Walking a nanobody through point mutations against an SCP2 domain

The target here is an SCP2 domain-containing protein from Pseudomonadota, and the binder is a nanobody. SCP2 domains are best known for binding lipids. The binding labels rest on interface scores taken from predicted structures, so poses and outcomes alike are computed, not measured, and nobody knows whether any of these designs really binds.

Target sequence: MSRPAKYVQGSPGWFDMIGALLCEAIAQEGPDPHLEWSFVERYSDGFELAPGLIQGIRLDIRSGEARYRVGVGREEAGDATVDVTSATARELNRLPQAEPGFDRMMAAALAAGSLRIEGDLTPIAAALSKTHDEIVARTV

Starting nanobody: QVQLVESGGGLVQAGGSLRLSCAASGSGFFIYKRGWYRQAPGKQRELVAAINFFGRKKYADSVKGRFTLSRDNAKNTVYLQMNSLKPEDTAVYYCNVVSPDDYWGQGTQVTVSS

Structure prediction before any mutation:
Amino acid sequence: MSRPAKYVQGSPGWFDMIGALLCEAIAQEGPDPHLEWSFVERYSDGFELAPGLIQGIRLDIRSGEARYRVGVGREEAGDATVDVTSATARELNRLPQAEPGFDRMMAAALAAGSLRIEGDLTPIAAALSKTHDEIVARTV
Amino acid sequence: QVQLVESGGGLVQAGGSLRLSCAASGSGFFIYKRGWYRQAPGKQRELVAAINFFGRKKYADSVKGRFTLSRDNAKNTVYLQMNSLKPEDTAVYYCNVVSPDDYWGQGTQVTVSS
């Protein structure tokens, strides 16, 4: 009997898991088929995962379908962009969404500038909320 | 520094409605978790309704179906629409922003007469 896989945070496999979960959640929502929108999350202190691509993920919603790419350019941005230190991302991914510590860590990171959000996350917000606790469960 | 200003409280008969507003001053606070709490005489402050960064809402069981939380990010304001009010809803209602220093409003009194 196999055990569920867990992924080292920030690894290529971890971002692949994130992308798969987000795309599945978005498909279940049935996005507006006219939506053309892009999301980038990158680590501000990220190291290269591949030539020219640092720790991060890009997700594109187009024609009612979401697709993702692991690794992003150091200055790559989407219609919404999350820029976060690897340490802050780790702390947030240790906390289930319902834990009071999650909201406080989010607030502290925003105030300190270790988490920055540009653009409107509305098109992905439900998917992010729906997948967070599963991501926490699969992260080491 | 953030200031939170509540409005919309008052005296209303059972079955009536009130709409509470909480405007936050300062930039960037619309992305924090925001909510409404209430405290009746002799009781501990309790959560009434909250909305997190992602827009997920949570309500106390005692108000589900009667109260509706909404927000206007452009105005940095959250609203609590309170319908079918009961005498047990009588309390001081406080708005809150979850932040490193936690910000609270001064409170607005809601009194529901039988």
């Amino acid at each position: 009997m196999s055990r569920p896989a867990k992924y080292v945070q920030g690894s290529p496999g971890w971002f692949d898991m994130i992308g798969a979960l987000l795309c599945e959640a978005i498909a279940q929502e049935g996005p507006d088929p006219h939506l053309e929108w892009s999301f980038v999350e990158r680590y501000s202190d990220g190291f290269e995962l591949a030539p020219g691509l640092i720790q991060g993920i890009r997700l594109d919603i187009r024609s009612g379908e979401a697709r993702y790419r692991v690794g992003v350019g150091r200055e790559e941005a989407g219609d919404a962009t999350v820029d976060v230190t690897s340490a802050t991302a780790r702390e947030l991914n240790r906390l289930p969404q319902a834990e009071p510590g999650f909201d406080r860590m989010m607030a502290a990171a925003l105030a300190a500038g270790s988490l920055r959000i540009e653009g409107d996350l509305t098109p992905i917000a439900a998917a992010l909320s729906k997948t967070h606790d599963e991501i926490v469960a699969r992260t080491v | 520094q953030v200031q939170l200003v509540e409005s919309g409280g008052g005296l209303v008969q059972a079955g009536g409605s009130l709409r509470l507003s909480c405007a936050a001053s300062g930039s960037g606070f619309f992305i924090y978790k925001r909510g409404w709490y209430r405290q009746a005489p002799g009781k501990q402050r309790e959560l009434v309704a909250a909305i997190n960064f992602f827009g997920r809402k949570k309500y106390a069981d005692s108000v589900k179906g009667r109260f509706t939380l909404s927000r206007d990010n452009a105005k940095n304001t959250v609203y609590l629409q309170m319908n079918s009010l009961k005498p047990e809803d009588t309390a001081v209602y406080y708005c809150n922003v979850v932040s490193p220093d936690d910000y609270w409003g001064q409170g607005t009194q809601v009194t529901v007469s039988s």

Residues are numbered sequentially along each chain as shown, so the nanobody numbers won't match the usual antibody schemes. In the starting model, all three binder loops sat on a mostly helical patch of the target. From the first loop, Ile31 and Tyr32 lay against target Leu110, with Tyr32 also touching Ala107, while Lys33 formed a salt bridge with target Asp103. In the second loop, Asn52 hydrogen-bonded to target Gln97, Phe53 sat against Ile117 and Leu121, Phe54 covered Gln97, Phe102, Leu128 and Ser129, and Arg56 hydrogen-bonded to Ser129. In the third, Val98 and Pro100 made mostly greasy contacts, and Asp102 paired with target Arg104. That design was the first parent.

The first mutant carried Tyr32→Leu. Its predicted bond with the target was about as strong as the parent's, so the parent stayed. Tyr32 had rested on target Ala107 and Leu110, and Leu32 rested on the same two. Presumably that greasy spot accepts either side chain, aromatic or not.

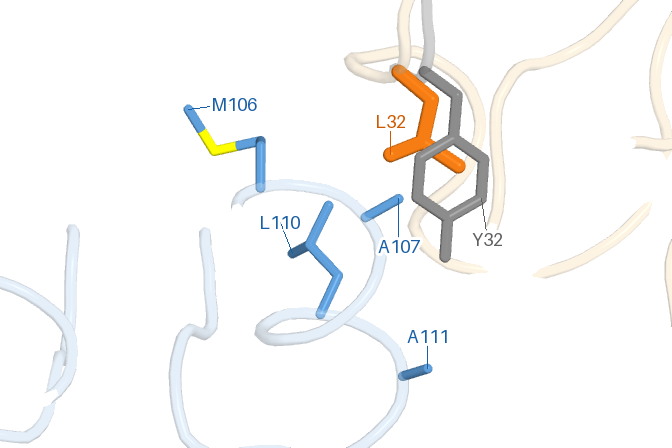
Tyr32→Leu, with the old side chain in gray, the new one in orange and target residues, including Ala107 and Leu110, in blue. The close-ups each come from a single predicted structure, whose polar contacts are dashed; the discussion ignores those that don't recur across predictions.

Next came Asn52→Arg + Phe54→Ile. This mutant showed poorer predicted binding, and the parent was kept. Asn52 had supplied the hydrogen bond to target Gln97, and Phe54 the broad contact with Gln97, Phe102, Leu128 and Ser129. The mutant had no reliable modelled pose, so its new contacts can't be read. Isoleucine is smaller than phenylalanine and has no ring, which may have cost some cover, but the two changes can't be separated.

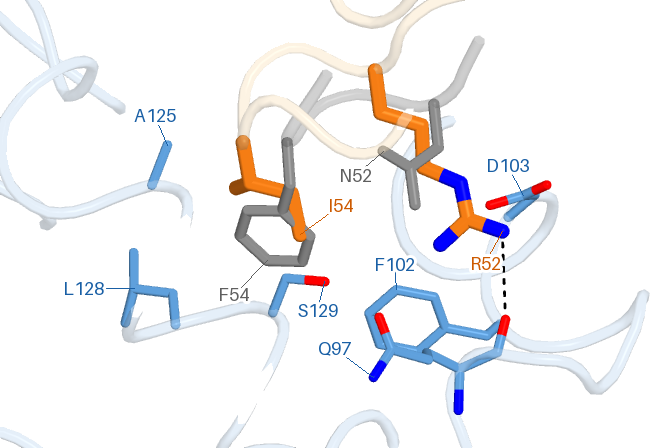
Phe54→Ile and Asn52→Arg, shown with target Gln97, Phe102, Leu128 and Ser129.

With Tyr32→Asp + Asn52→Val introduced, the computed verdict for binding was impairment, and the parent stayed. Position 32 faced target Ala107 and Leu110, where a negative charge would be a poor match, and valine can't replace the side-chain hydrogen bond Asn52 made to Gln97. Either could have hurt. The model gave no trustworthy pose to settle it.

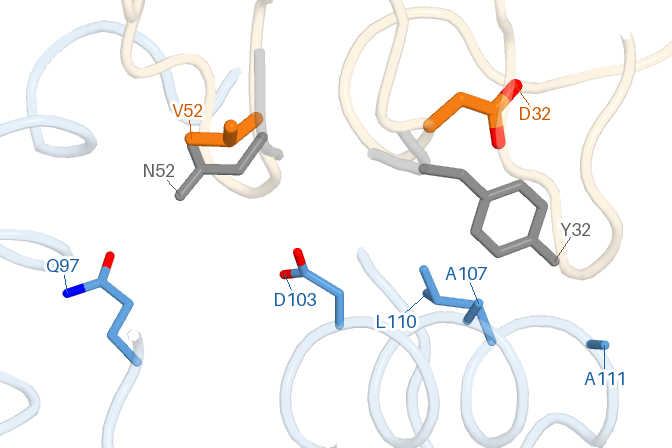
Tyr32→Asp and Asn52→Val, shown with target Gln97, Asp103, Ala107 and Leu110.

Judged against the parent, the Phe54→Leu + Asp102→Glu mutant was predicted to hold the target more loosely, and it was dropped. Phe54 was the large side chain over Phe102 and Leu128, and Asp102 made the salt bridge to target Arg104. Glutamate keeps the negative charge, so the smaller, ringless leucine is perhaps the likelier culprit, but with the pose uncertain that is only a guess.

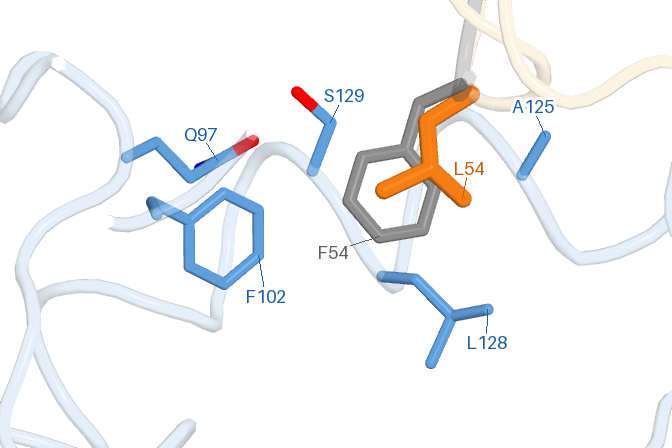
Phe54→Leu, shown with target Gln97, Phe102, Ala125, Leu128 and Ser129.

In the Phe53→Leu + Ser99→Tyr mutant, the predicted bond with the target was weaker than the parent's, and the parent stayed. Phe53 had sat against target Ile117 and Leu121, while Ser99 only grazed Arg104 and Ala107. Leucine is still greasy but has no ring, and tyrosine is far bulkier than serine. With no dependable pose, the loss can't be assigned to either.

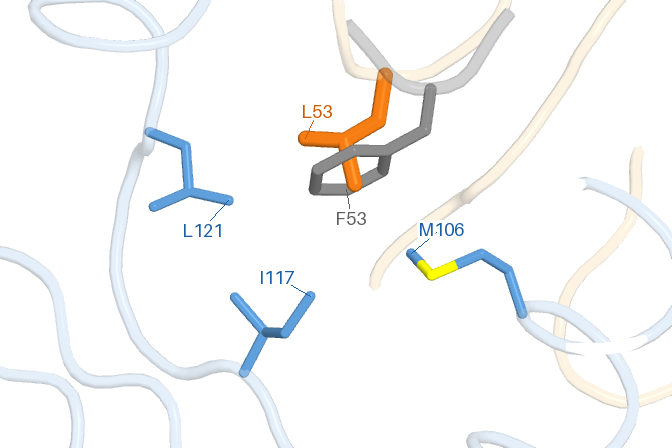
Phe53→Leu, shown with target Met106, Ile117 and Leu121.

The Tyr32→Trp + Asp102→Lys mutant showed far better predicted binding and became the new parent. The whole pose shifted. Trp32 now touched target Phe102, Asp103, Met106 and Leu110, where Tyr32 had reached only Ala107 and Leu110. Phe30, previously idle, settled against Leu110, Ile117 and Leu121, while Phe53 gave up Ile117 and now lay on Leu121 and Ala125. Asn52 hydrogen-bonded to Asp103 instead of Gln97. Lys102 made no steady contact, so the old salt bridge to Arg104 was gone. Tryptophan's larger aromatic surface is a plausible reason for the gain, but the two mutations were never tested apart.

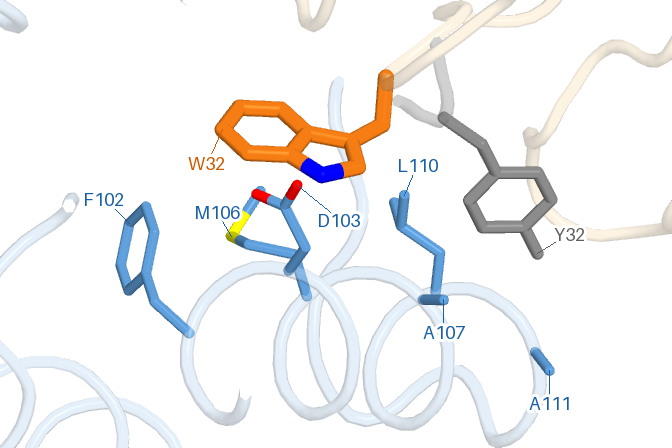
Tyr32→Trp, shown with target Phe102, Asp103, Met106 and Leu110.

On this new parent, Phe30→Pro + Phe54→Leu was introduced, and the computed verdict was severe impairment. The parent stayed. The pair altered two aromatic anchors at once: Phe30, against Leu110, Ile117 and Leu121, and Phe54, over Gln97, Phe102, Leu128 and Ser129. Both replacements are smaller and lack an aromatic ring, which probably exposed greasy target surface. The mutant's pose was unreliable, and the shares of blame are unknown.

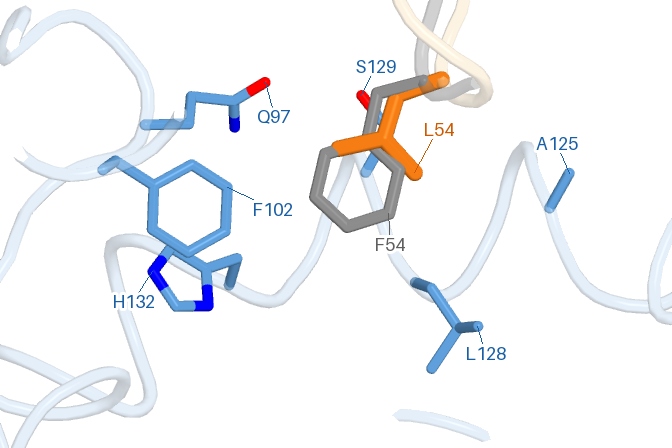
Phe54→Leu, with the mutant laid onto the parent's pose, shown with target Phe102, Leu128, Ser129 and His132.

Judged against the parent, the Phe53→Ile mutant was predicted to have a much looser hold on the target, so the parent was kept. This was a single change, so the loss belongs to position 53. Phe53 had rested on target Leu121 and Ala125. Isoleucine is also hydrophobic, which suggests that greasiness alone isn't enough here and that the ring or its size matters. No confident model of the mutant was available to show what replaced the contact.

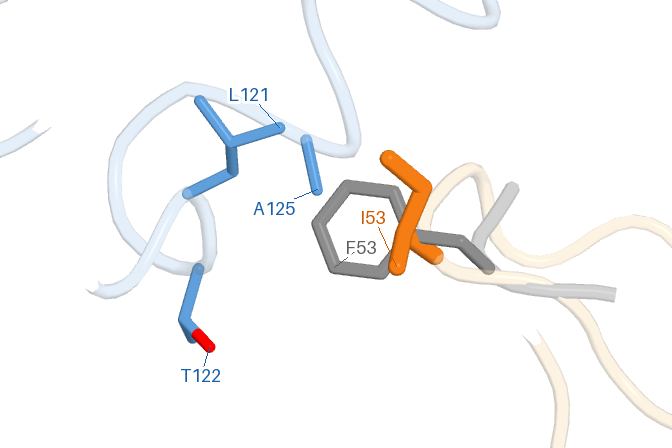
Phe53→Ile, shown with target Leu121, Thr122 and Ala125.

In the Arg56→Asn + Asp101→Asn mutant, the bond with the target was predicted to be stronger than the parent's, and it became the new parent. Arg56 had lain against target Gln97 and Ala98; Asn56 hydrogen-bonded to Gln97 instead. Residue 101 had no steady contact before or after. A polar amide facing another polar amide is a sensible match, but the pair was tested only together, so position 56 can't be given sole credit.

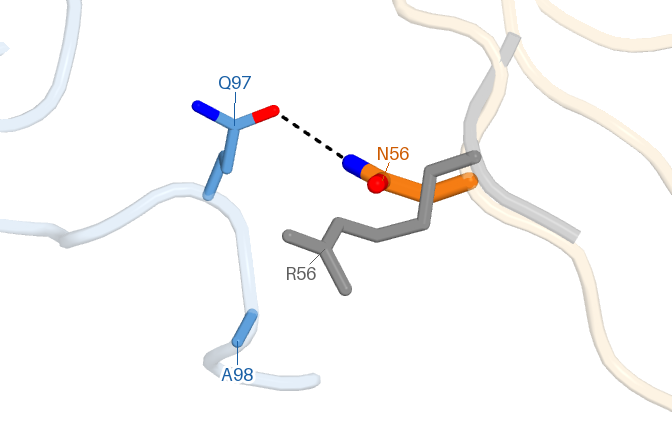
Arg56→Asn, shown with target Gln97 and Ala98.

The Phe30→Ile mutant showed far poorer predicted binding, and the parent stayed. Phe30 was the residue nestled against target Leu110, Ile117 and Leu121. Isoleucine is hydrophobic too, but smaller and not aromatic, so it may simply fill less of that greasy site. The mutant's pose was too uncertain to check.

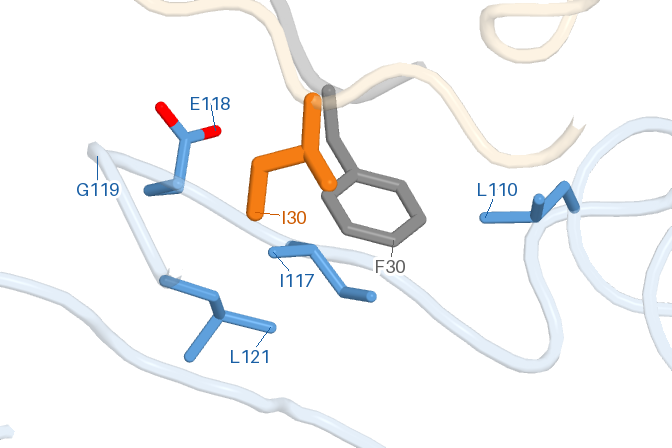
Phe30→Ile, with the mutant laid onto the parent's pose, shown with target Leu110, Ile117 and Leu121.

With Phe30→Ser + Ser99→Arg introduced, the computed verdict was again a large impairment, and the parent was kept. Serine is small and polar, a poor substitute for phenylalanine beside Leu110, Ile117 and Leu121. Ser99 had only skimmed Leu110, and what Arg99 did there is unclear, since the model settled on no firm pose.

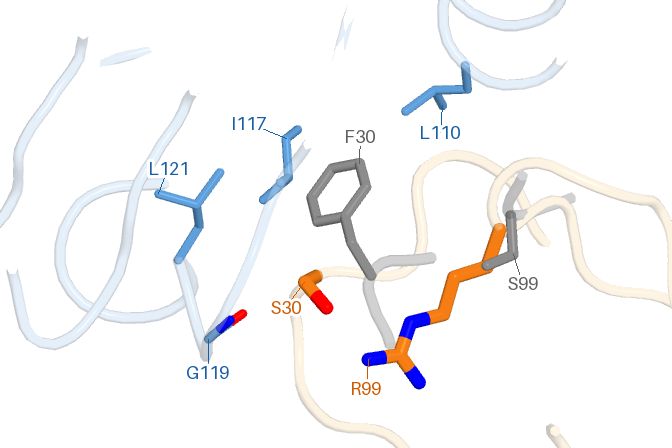
Phe30→Ser and Ser99→Arg, with the mutant laid onto the parent's pose, shown with target Leu110, Ile117 and Leu121.

Judged against the parent, the Lys33→Val + Phe53→Ile mutant was predicted to hold the target far more loosely, and the parent stayed. Phe53→Ile had already done heavy predicted damage alone, so it could account for much of this. Lys33 was only lightly touching target Asp103 in this parent, and valine removes the positive charge that suits that aspartate. How much that added can't be told.

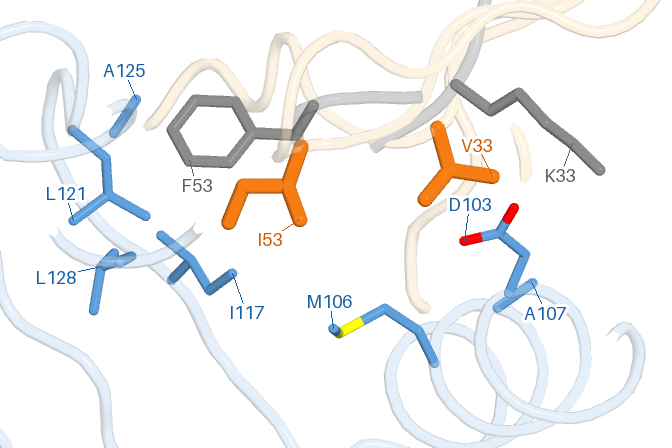
Phe53→Ile and Lys33→Val, shown with target Asp103, Leu121 and Ala125.

In the Lys33→Ile mutant, the predicted bond with the target was much weaker than the parent's, and the parent was kept. Ile33 had no steady contact, and the pose moved. Phe30 lost Leu110, Trp32 lost Phe102, and Phe53 swapped Ala125 for Met106 and Leu128, while the Asn52 side chain hydrogen-bonded to the backbone of Gln97. Losing the lysine's positive charge near Asp103 is the likely trigger, even though the parent's contact there looked slight.

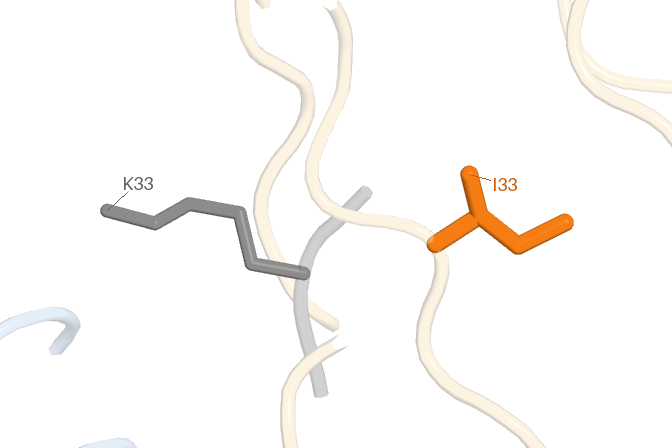
Lys33→Ile, with the old binder laid onto the new pose; no target residue is close enough to be drawn.

The Asn52→Gln + Phe53→Tyr mutant showed far poorer predicted binding, so the parent stayed. On paper the local contacts looked respectable: Gln52 kept the hydrogen bond to target Asp103, and Tyr53 stayed on Leu121 and gained a hydrogen bond to the backbone of Thr122. But Tyr53 lost Ala125, and neighbouring Phe54 lost Phe102, His132 and its own backbone hydrogen bond to Ser129, gaining only Ala125. The disturbance around Phe54 may explain the drop, though not which mutation caused it.

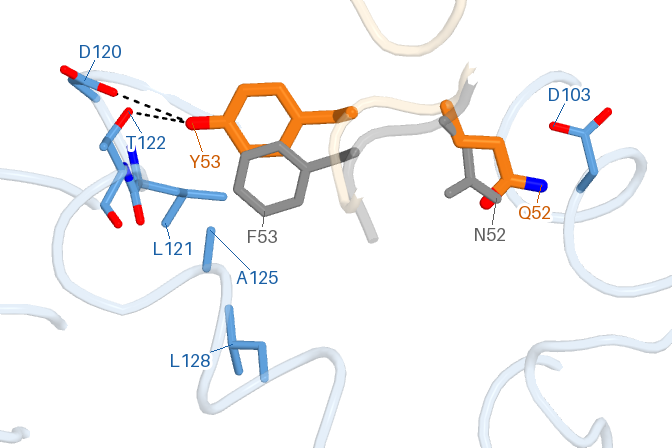
Phe53→Tyr and Asn52→Gln, shown with target Asp103, Leu121, Thr122 and Ala125.

With Phe53→Leu introduced alone, the computed verdict was impairment, and the parent was kept. Leu53 still rested on target Leu121 and Ala125, exactly the residues Phe53 had touched, so the list of contacts doesn't explain the loss. Leucine's smaller, non-aromatic side chain may make a thinner contact with the same neighbours.

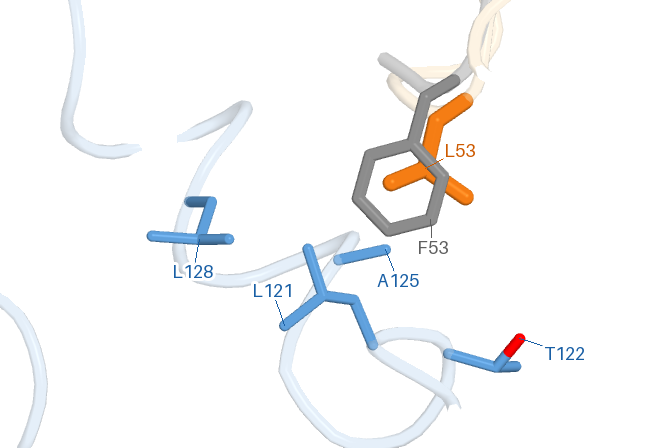
Phe53→Leu, shown with target Leu121, Thr122, Ala125 and Leu128.

Judged against the parent, the Phe29→Glu mutant was predicted to have a firmer hold on the target, and it became the new parent. Neither Phe29 nor Glu29 made a steady contact with the target, so the contacts give no reason for the gain. As a single change, though, it does earn the credit.

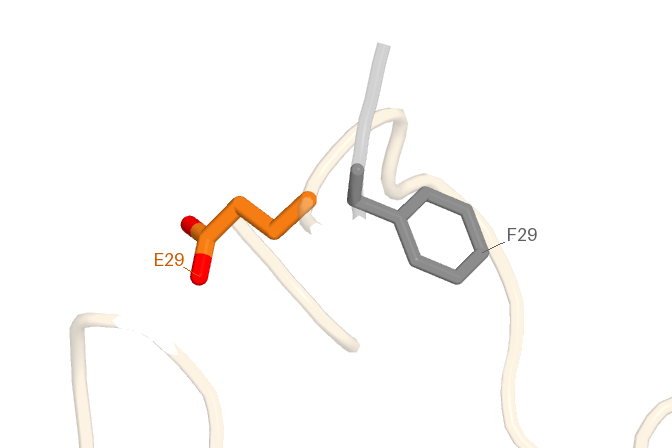
Phe29→Glu; no target residue is close enough to be drawn.

Lys33→Ile was then tried again on this parent, where Lys33 made a full salt bridge with target Asp103. The mutant's predicted bond with the target was much weaker than the parent's, and the parent stayed. Isoleucine can't form that charge pair, which is the simplest explanation, although the mutant's own pose was not dependable.

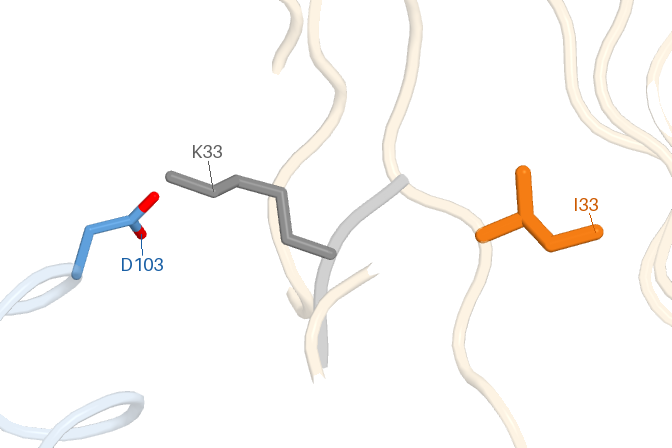
Lys33→Ile, with the mutant laid onto the parent's pose, shown with target Asp103.

Phe30→Leu + Asn52→Tyr came last. This mutant showed far poorer predicted binding, and the parent was kept. Phe30 had been against Leu110, Ile117 and Leu121, and Asn52 had hydrogen-bonded to Asp103. Leucine is greasy but ringless, and tyrosine is much larger than asparagine. Either could have hurt, and no clear pose was there to choose between them.

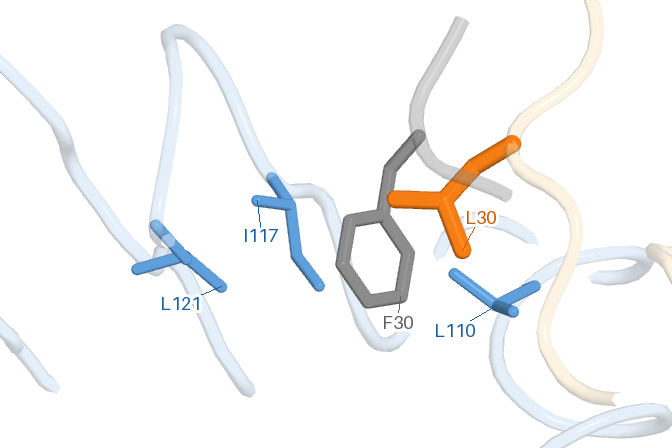
Phe30→Leu, shown with target Leu110, Ile117 and Leu121.

So the overall best was the parent from the Phe29→Glu step, which also carried Tyr32→Trp, Asp102→Lys, Arg56→Asn and Asp101→Asn. It was predicted to bind far better than the starting design.

Final nanobody: QVQLVESGGGLVQAGGSLRLSCAASGSGEFIWKRGWYRQAPGKQRELVAAINFFGNKKYADSVKGRFTLSRDNAKNTVYLQMNSLKPEDTAVYYCNVVSPNKYWGQGTQVTVSS

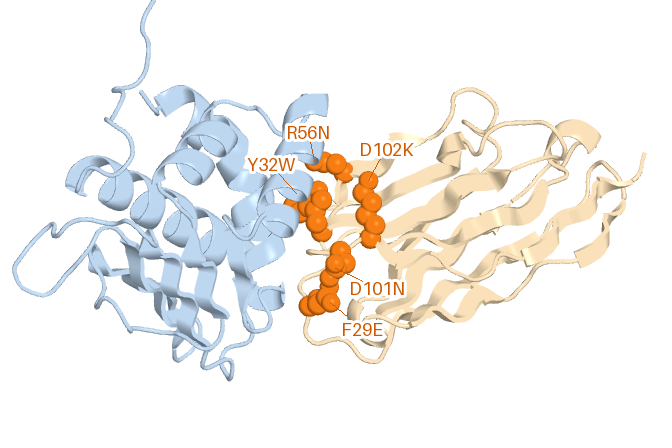
The whole final complex, with the target in pale blue, the binder in pale orange and the side chains that differ from the start as orange spheres.

What does this target want from a binder, then? The predictions favor aromatic side chains on its greasy helical patch and a positive charge opposite Asp103. Position 30 should stay phenylalanine, against Leu110, Ile117 and Leu121: isoleucine alone was far worse, and proline, serine and leucine fared badly in pairs. Position 53 also favors phenylalanine, on Leu121 and Ala125, since leucine and isoleucine each lost ground alone. Tyrosine there failed too, but only alongside Asn52→Gln. At 32, tryptophan is the best choice seen, with the caveat that it arrived with Asp102→Lys; tyrosine and leucine were about equal in the original pose. Keep lysine at 33, because isoleucine was far worse both times it was tried.

Other positions carry more doubt. Phe54, over Phe102, Leu128 and their neighbours, and Asn52, bonded to Asp103, look worth keeping, but their replacements were only ever tested in pairs. Asparagine at 56, bonded to Gln97, is favored on the same terms. Glutamate at 29 helped for reasons the contacts don't show. Val98 and Pro100 touch the target but were never varied. Above all, avoid trimming the aromatic residues at 30 and 53 to smaller greasy ones, and avoid removing the charge at 33.